Researcher: This site on a phage tail assembly protein offers small nonpolar side chains mixed with hydroxyl groups and charges, mostly on helices. How can a binder cover the greasy parts without stranding the polar ones?

The target is: MVQVRVHETPSAVAESPVKSDQVRDASGRVITLRELDPVQESRLTVAVGPEMAINVMYMNMYAFPAAAVADIDGEEYPLPQNPKQIEGMLAILGKSGLKAISASLRARAKDEDDEATATAAKN

The starting minibinder is: SEEEVLELEGQIEFRYQQLYNIEVLIPKLREQLGIAEEIGDFKHAEQIRRLIEQLKRVYPRIQREIEELEGELARAIREYAREQGFTGEEEE

Modeller: It lays two helices across target residues P38 to I54. However plausible, the structures and binding effects here are all computed, not measured. Every substitution is in the binder, and each mutant is compared with the current lead, initially the starting design.

Researcher: What about L to S at position 25 with H to A at position 44?

Modeller: L25 rests on target T45 and A53, while H44 hydrogen-bonds to target S42 and touches R43. The mutant is predicted to bind far worse, with no reliable placement. Both side chains shrink, probably removing useful contact, though their effects can't be separated.

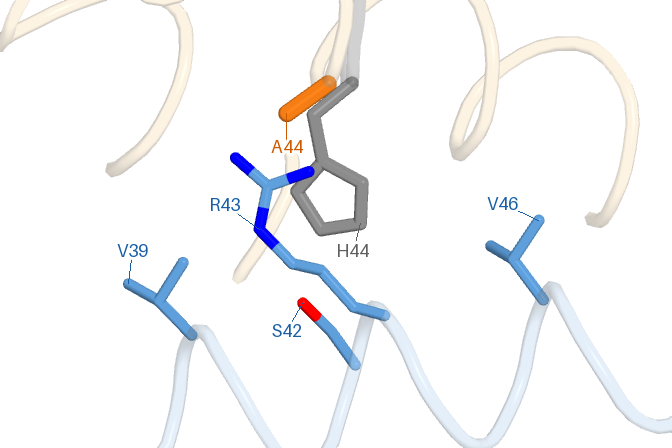
H to A at position 44, old side chain gray and new orange, with target V39, S42, R43 and V46 in blue. Each close-up shows one of several predicted models, with close polar atoms joined by dashes; some don't hold up in repeat predictions, and the text doesn't count them.

Researcher: And L to Y at position 29 with Q to S at position 47?

Modeller: L29 grazes target T45, and Q47 lies against target V46. Predicted binding is far worse, and the docking is uncertain. Tyrosine may crowd the interface, or serine may fall short of V46.

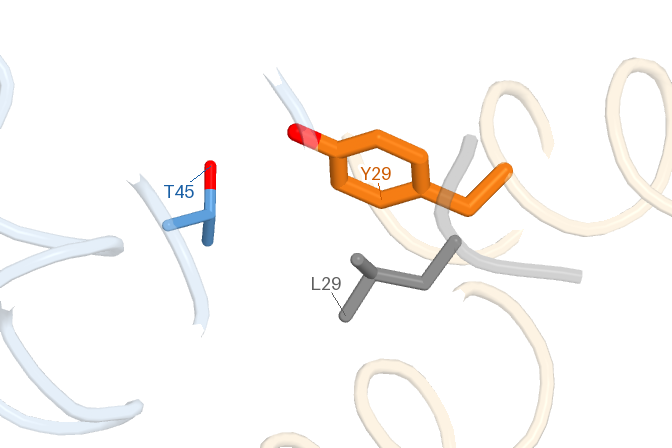
L to Y at position 29, beside target T45.

Researcher: How about I to T at position 22 with E to D at position 90?

Modeller: I22, on the first helix, contacts target I54; E90, in the tail, has no lasting partner. This mutant is predicted to bind better and becomes the current lead. T22 only brushes I54 and D90 stays free, so the contacts don't explain the gain.

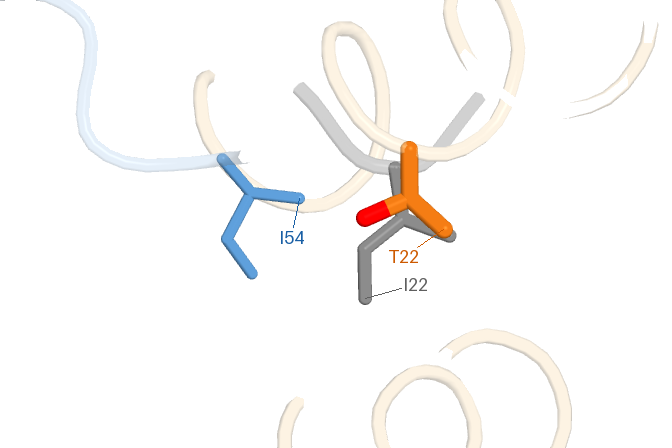
I to T at position 22, beside target I54.

Researcher: What follows from Q to E at position 18 with R to S at position 61?

Modeller: Q18 touches target I54, and R61 forms a salt bridge with target E51. The pair is predicted to bind much worse. E18 still meets I54, but S61 loses the bridge. That loss, or a charge beside a nonpolar residue, could be responsible.

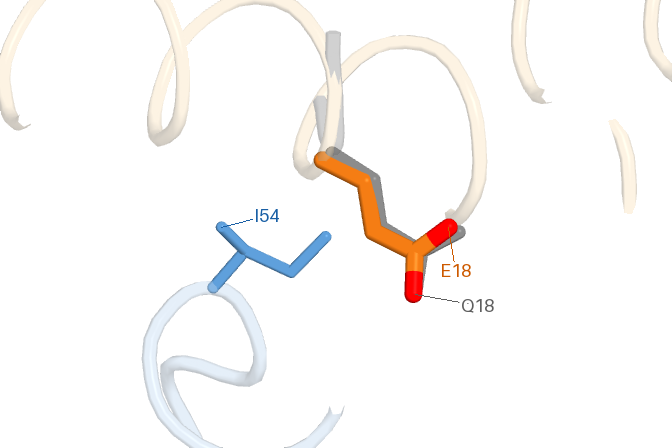
Q to E at position 18, near target I54.

Researcher: And Q to I at position 18, alone?

Modeller: Replacing that glutamine against target I54 is predicted to make binding far worse, leaving no dependable pose. Isoleucine branches right beside the backbone, which may fit this helical position poorly.

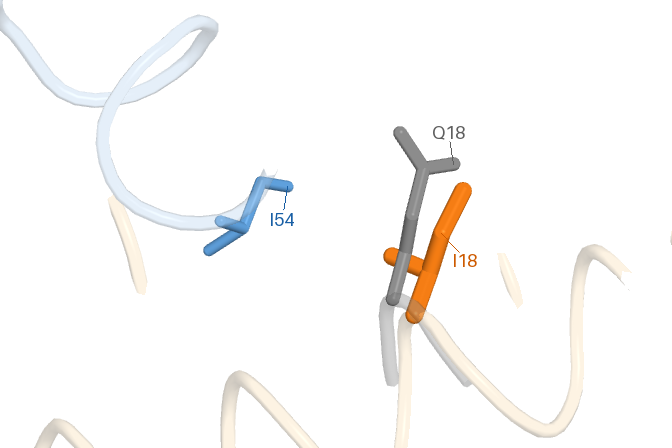
Q to I at position 18, near target I54.

Researcher: On the second helix, what about L to F at position 51 with Q to M at position 54?

Modeller: L51 sits among target T45, V46 and P50, and Q54 also meets P50. The mutant is predicted to bind far worse. F51 adds target G49 and A53 and M54 keeps P50, but binder Q47 loses V46. The ring may disturb neighbouring packing: more contacts need not mean a better fit.

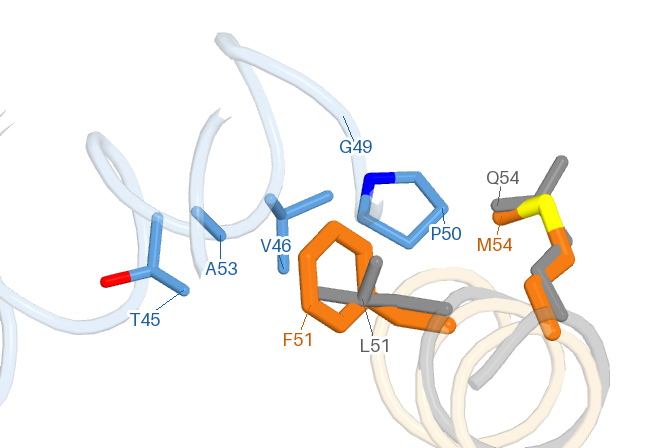
L to F at position 51 and Q to M at position 54, with target T45, V46, G49, P50 and A53.

Researcher: What about N to T at position 21 with L to Y at position 51?

Modeller: N21 hydrogen-bonds to the backbone of target I54 and touches both I54 and V56; L51 covers target T45, V46 and P50. Binding is predicted to be far worse, with no convincing arrangement. Threonine might miss the hydrogen bond, and tyrosine might be too bulky.

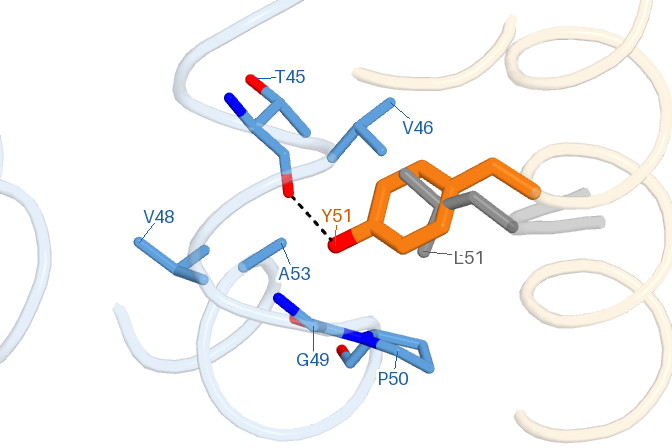
L to Y at position 51, among target T45, V46, G49, P50 and A53.

Researcher: And Q to F at position 32 with L to V at position 51?

Modeller: Q32 lies on target P38 and S42, and L51 on target T45, V46 and P50. This one is predicted to bind worse. F32 adds target E41, binder K28 forms a salt bridge with that glutamate, and binder L29 settles on T45. However, V51 no longer reaches T45, which may outweigh those gains.

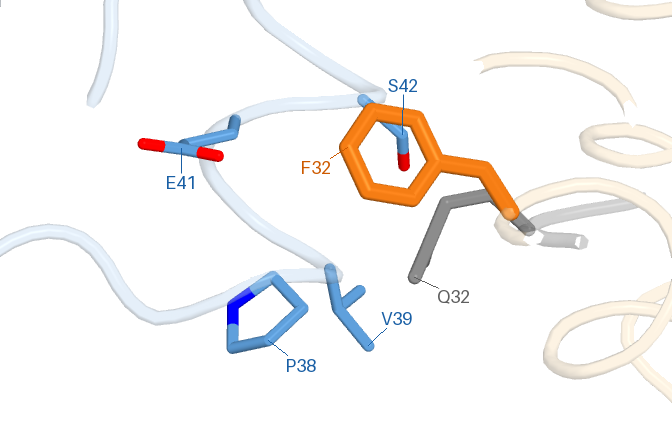
Q to F at position 32, with target P38, V39, E41 and S42.

Researcher: How does H to Y at position 44 fare with R to F at position 61?

Modeller: H44 hydrogen-bonds to target S42, and R61 pairs with target E51. The mutant is predicted to bind far worse and can't be placed with confidence. Phenylalanine cannot make the salt bridge, a plausible cost, though tyrosine may contribute.

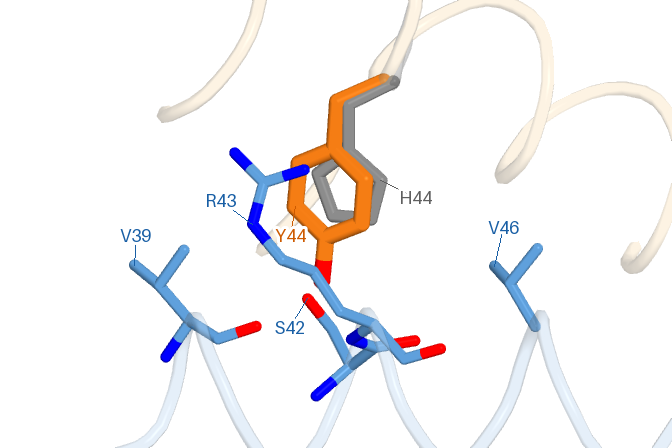
H to Y at position 44, with target V39, S42, R43 and V46.

Researcher: What about Q to V at position 47 by itself?

Modeller: Q47 leans on target V46. With valine, predicted binding is far worse and no trustworthy pose emerges. A short, branched side chain may lack glutamine's reach, and it generally suits helices less well.

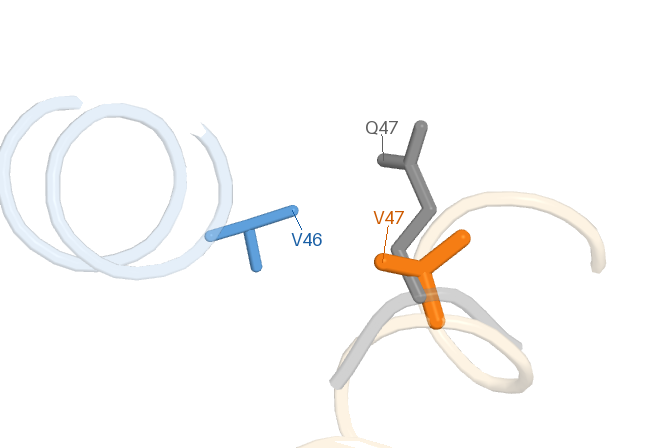
Q to V at position 47, beside target V46.

Researcher: And T to L at position 22 with L to A at position 25?

Modeller: T22 skims target I54, while L25 covers target T45 and A53. Together they yield a mutant predicted to bind far worse, its placement unresolved. Both mutants that shorten L25 fare badly, suggesting its bulk matters, although neither isolates it.

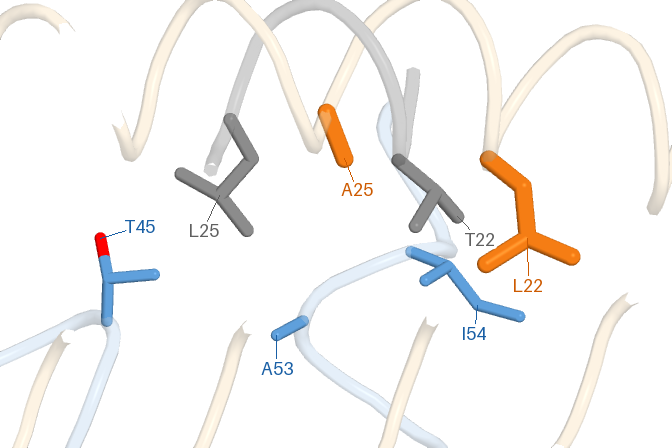
T to L at position 22 and L to A at position 25, with target T45, A53 and I54.

Researcher: What about L to V at position 51 with L to A at position 55?

Modeller: Both leucines touch target P50, and L51 also meets target T45 and V46. The prediction is much worse binding, without a credible pose. Trimming both probably leaves the proline's nonpolar ring poorly covered.

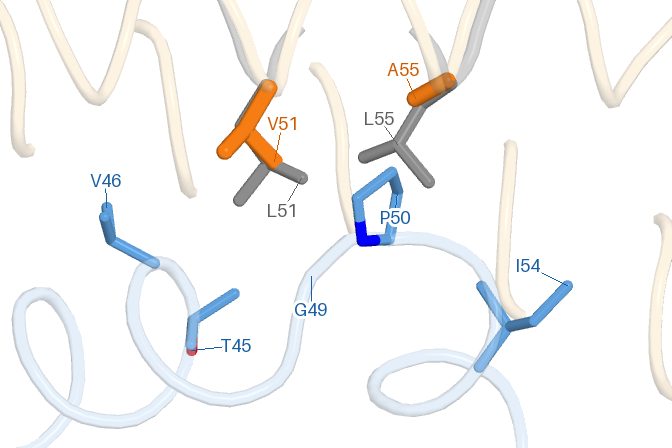
L to V at position 51 and L to A at position 55, with target T45, V46, P50 and I54.

Researcher: And Q to L at position 18, alone?

Modeller: Q18 rests against target I54. The mutant is predicted to bind better, so L18 joins T22 and D90 in the current lead. Leucine keeps the contact and probably offers a better nonpolar match. Since isoleucine does so poorly here, shape seems to matter alongside hydrophobicity.

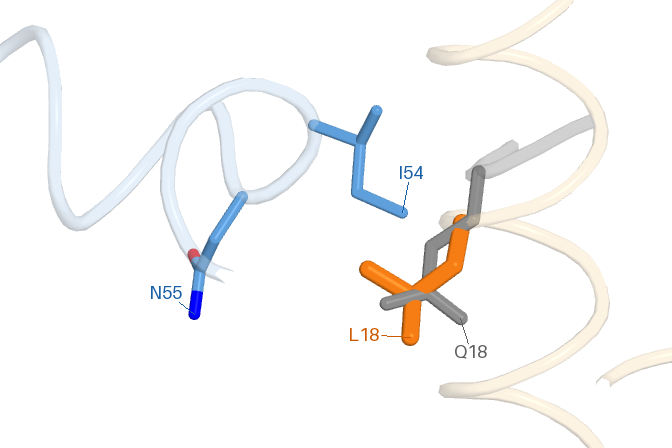
Q to L at position 18, near target I54 and N55.

Researcher: How about Q to E at position 32 with Q to V at position 54?

Modeller: Q32 meets target P38 and S42, and Q54 meets target P50. This pair is predicted to bind far worse. Those contacts all persist, so they don't explain it. Repulsion between E32 and target E41 is one possibility, valine's weak helix preference another.

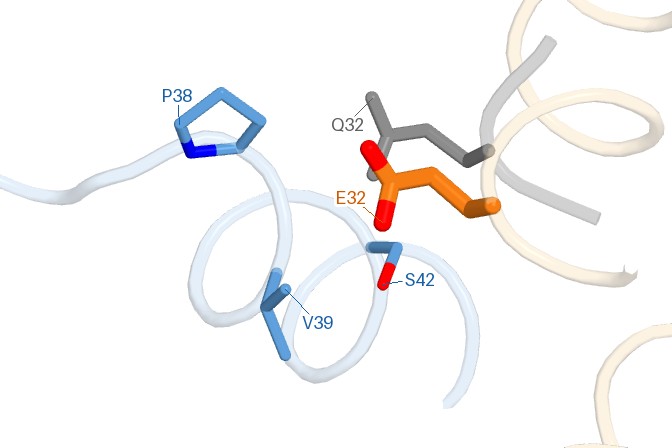
Q to E at position 32, with target P38, V39 and S42.

Researcher: What about I to V at position 12 with E to P at position 92?

Modeller: Neither original residue touches the target consistently. The mutant is predicted to bind about the same, and the current lead stays. Binder L18 gains contact with target N55, but both new residues remain off the interface, probably explaining the unchanged result.

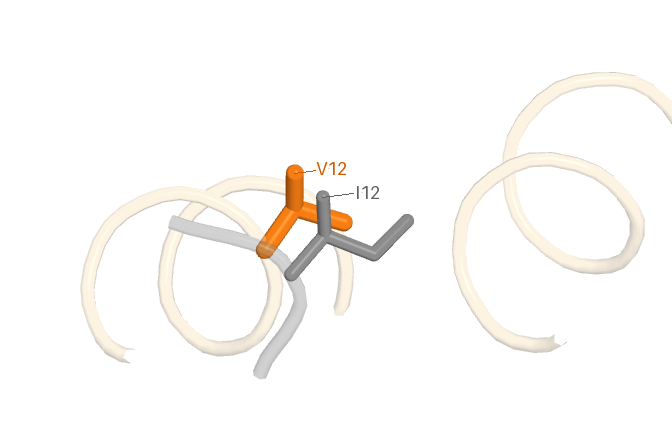
I to V at position 12, with no target residue near enough to draw.

Researcher: And N to M at position 21 with H to Y at position 44?

Modeller: N21 hydrogen-bonds to the target's I54 backbone, and H44 to target S42. Binding is predicted to be far worse. Y44 keeps its bond and adds one to the target's R43 backbone, while binder L25 and Q32 gain target I54 and V39, respectively. M21 still touches target I54 and V56 but loses the hydrogen bond. That may be the main cost, though tyrosine isn't cleared.

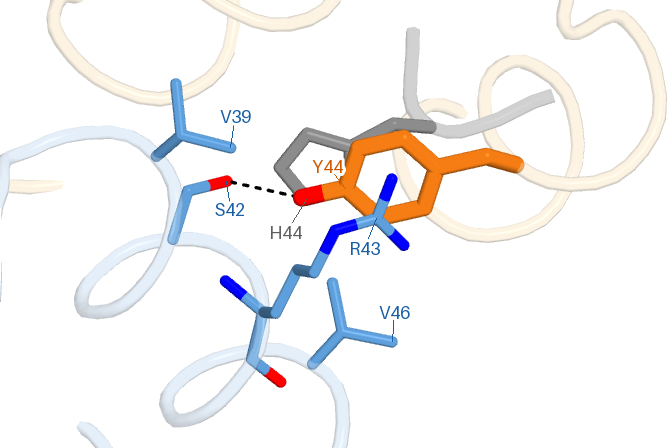
H to Y at position 44, beside target V39, S42, R43 and V46.

Researcher: What follows from L to E at position 51 with L to V at position 55?

Modeller: These leucines share target P50, with L51 extending to target T45 and V46. The mutant is predicted to bind far worse, and its docking is unreliable. Burying a carboxylate on this largely nonpolar patch is probably costly, and valine may cover less of it.

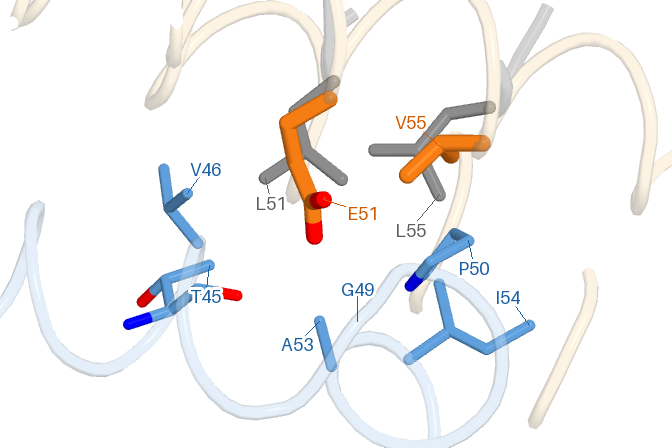
L to E at position 51 and L to V at position 55, with target T45, V46, P50 and I54.

Researcher: How about E to D at position 7 with A to V at position 36?

Modeller: Both sit on the first helix without stable target contacts. This mutant is predicted to bind better, and both substitutions enter the current lead. V36 now reaches target V39, while D7 stays uninvolved. Binder K28 also bridges to target E41, and binder L29 and I35 meet target T45 and P38, respectively. Valine plausibly extends the interface, though its effect isn't isolated.

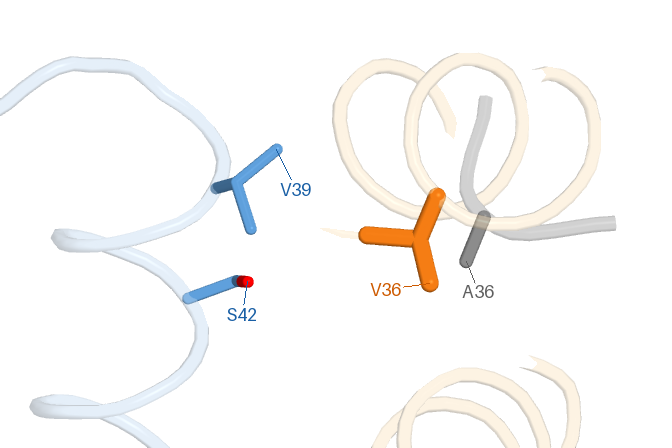
A to V at position 36, near target V39 and S42.

Researcher: And V to A at position 36 with L to H at position 51?

Modeller: V36 touches target V39, and L51 covers target T45, V46 and P50. Predicted binding is far worse. H51 keeps those neighbours and adds target G49, but A36 loses V39. Binder N21, K28 and L29 also lose target V56, E41 and T45, respectively. Both the shortened side chain and a polar ring on the nonpolar patch may hurt.

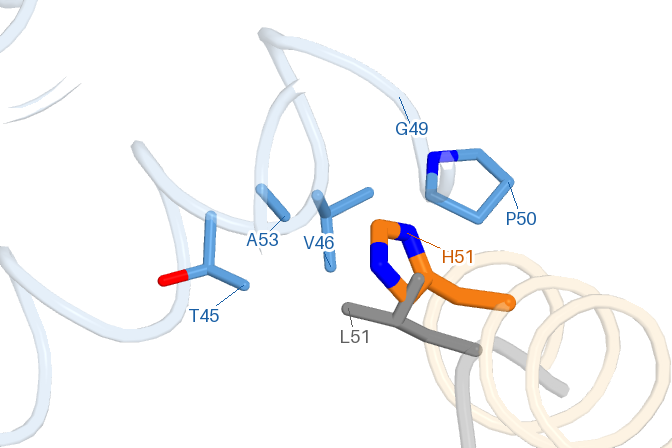
L to H at position 51, among target T45, V46, G49, P50 and A53.

Researcher: Which design comes out best overall?

Modeller: The one carrying D7, L18, T22, V36 and D90. It is predicted to bind far better than the start, with a confidently modelled interface.

Its sequence is: SEEEVLDLEGQIEFRYQLLYNTEVLIPKLREQLGIVEEIGDFKHAEQIRRLIEQLKRVYPRIQREIEELEGELARAIREYAREQGFTGEDEE

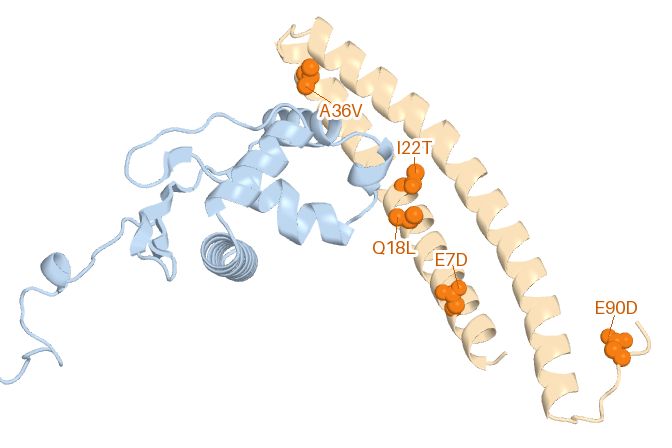
The final complex, target pale blue and binder pale orange, with side chains that differ from the start as orange spheres.

Researcher: So what does this target want from a binder?

Modeller: The predictions favor aliphatic side chains of the right shape: binder L18 on target I54, L25 on target T45 and A53, L51 and L55 around target P50, and V36 on target V39. Around these, they favor keeping glutamines at binder positions 32, 47 and 54, and hydrogen bonds from binder N21 and H44 to the target's I54 backbone and S42. Binder K28, D41 and R61 complement the charges of target E41, R43 and E51, respectively.

They disfavor isoleucine at position 18 and valine at position 47, each shown by a single substitution. Less certainly, because the evidence comes from pairs, they argue against shortening the central leucines, putting rings or charge at position 51, and giving up the N21 hydrogen bond or the R61 salt bridge.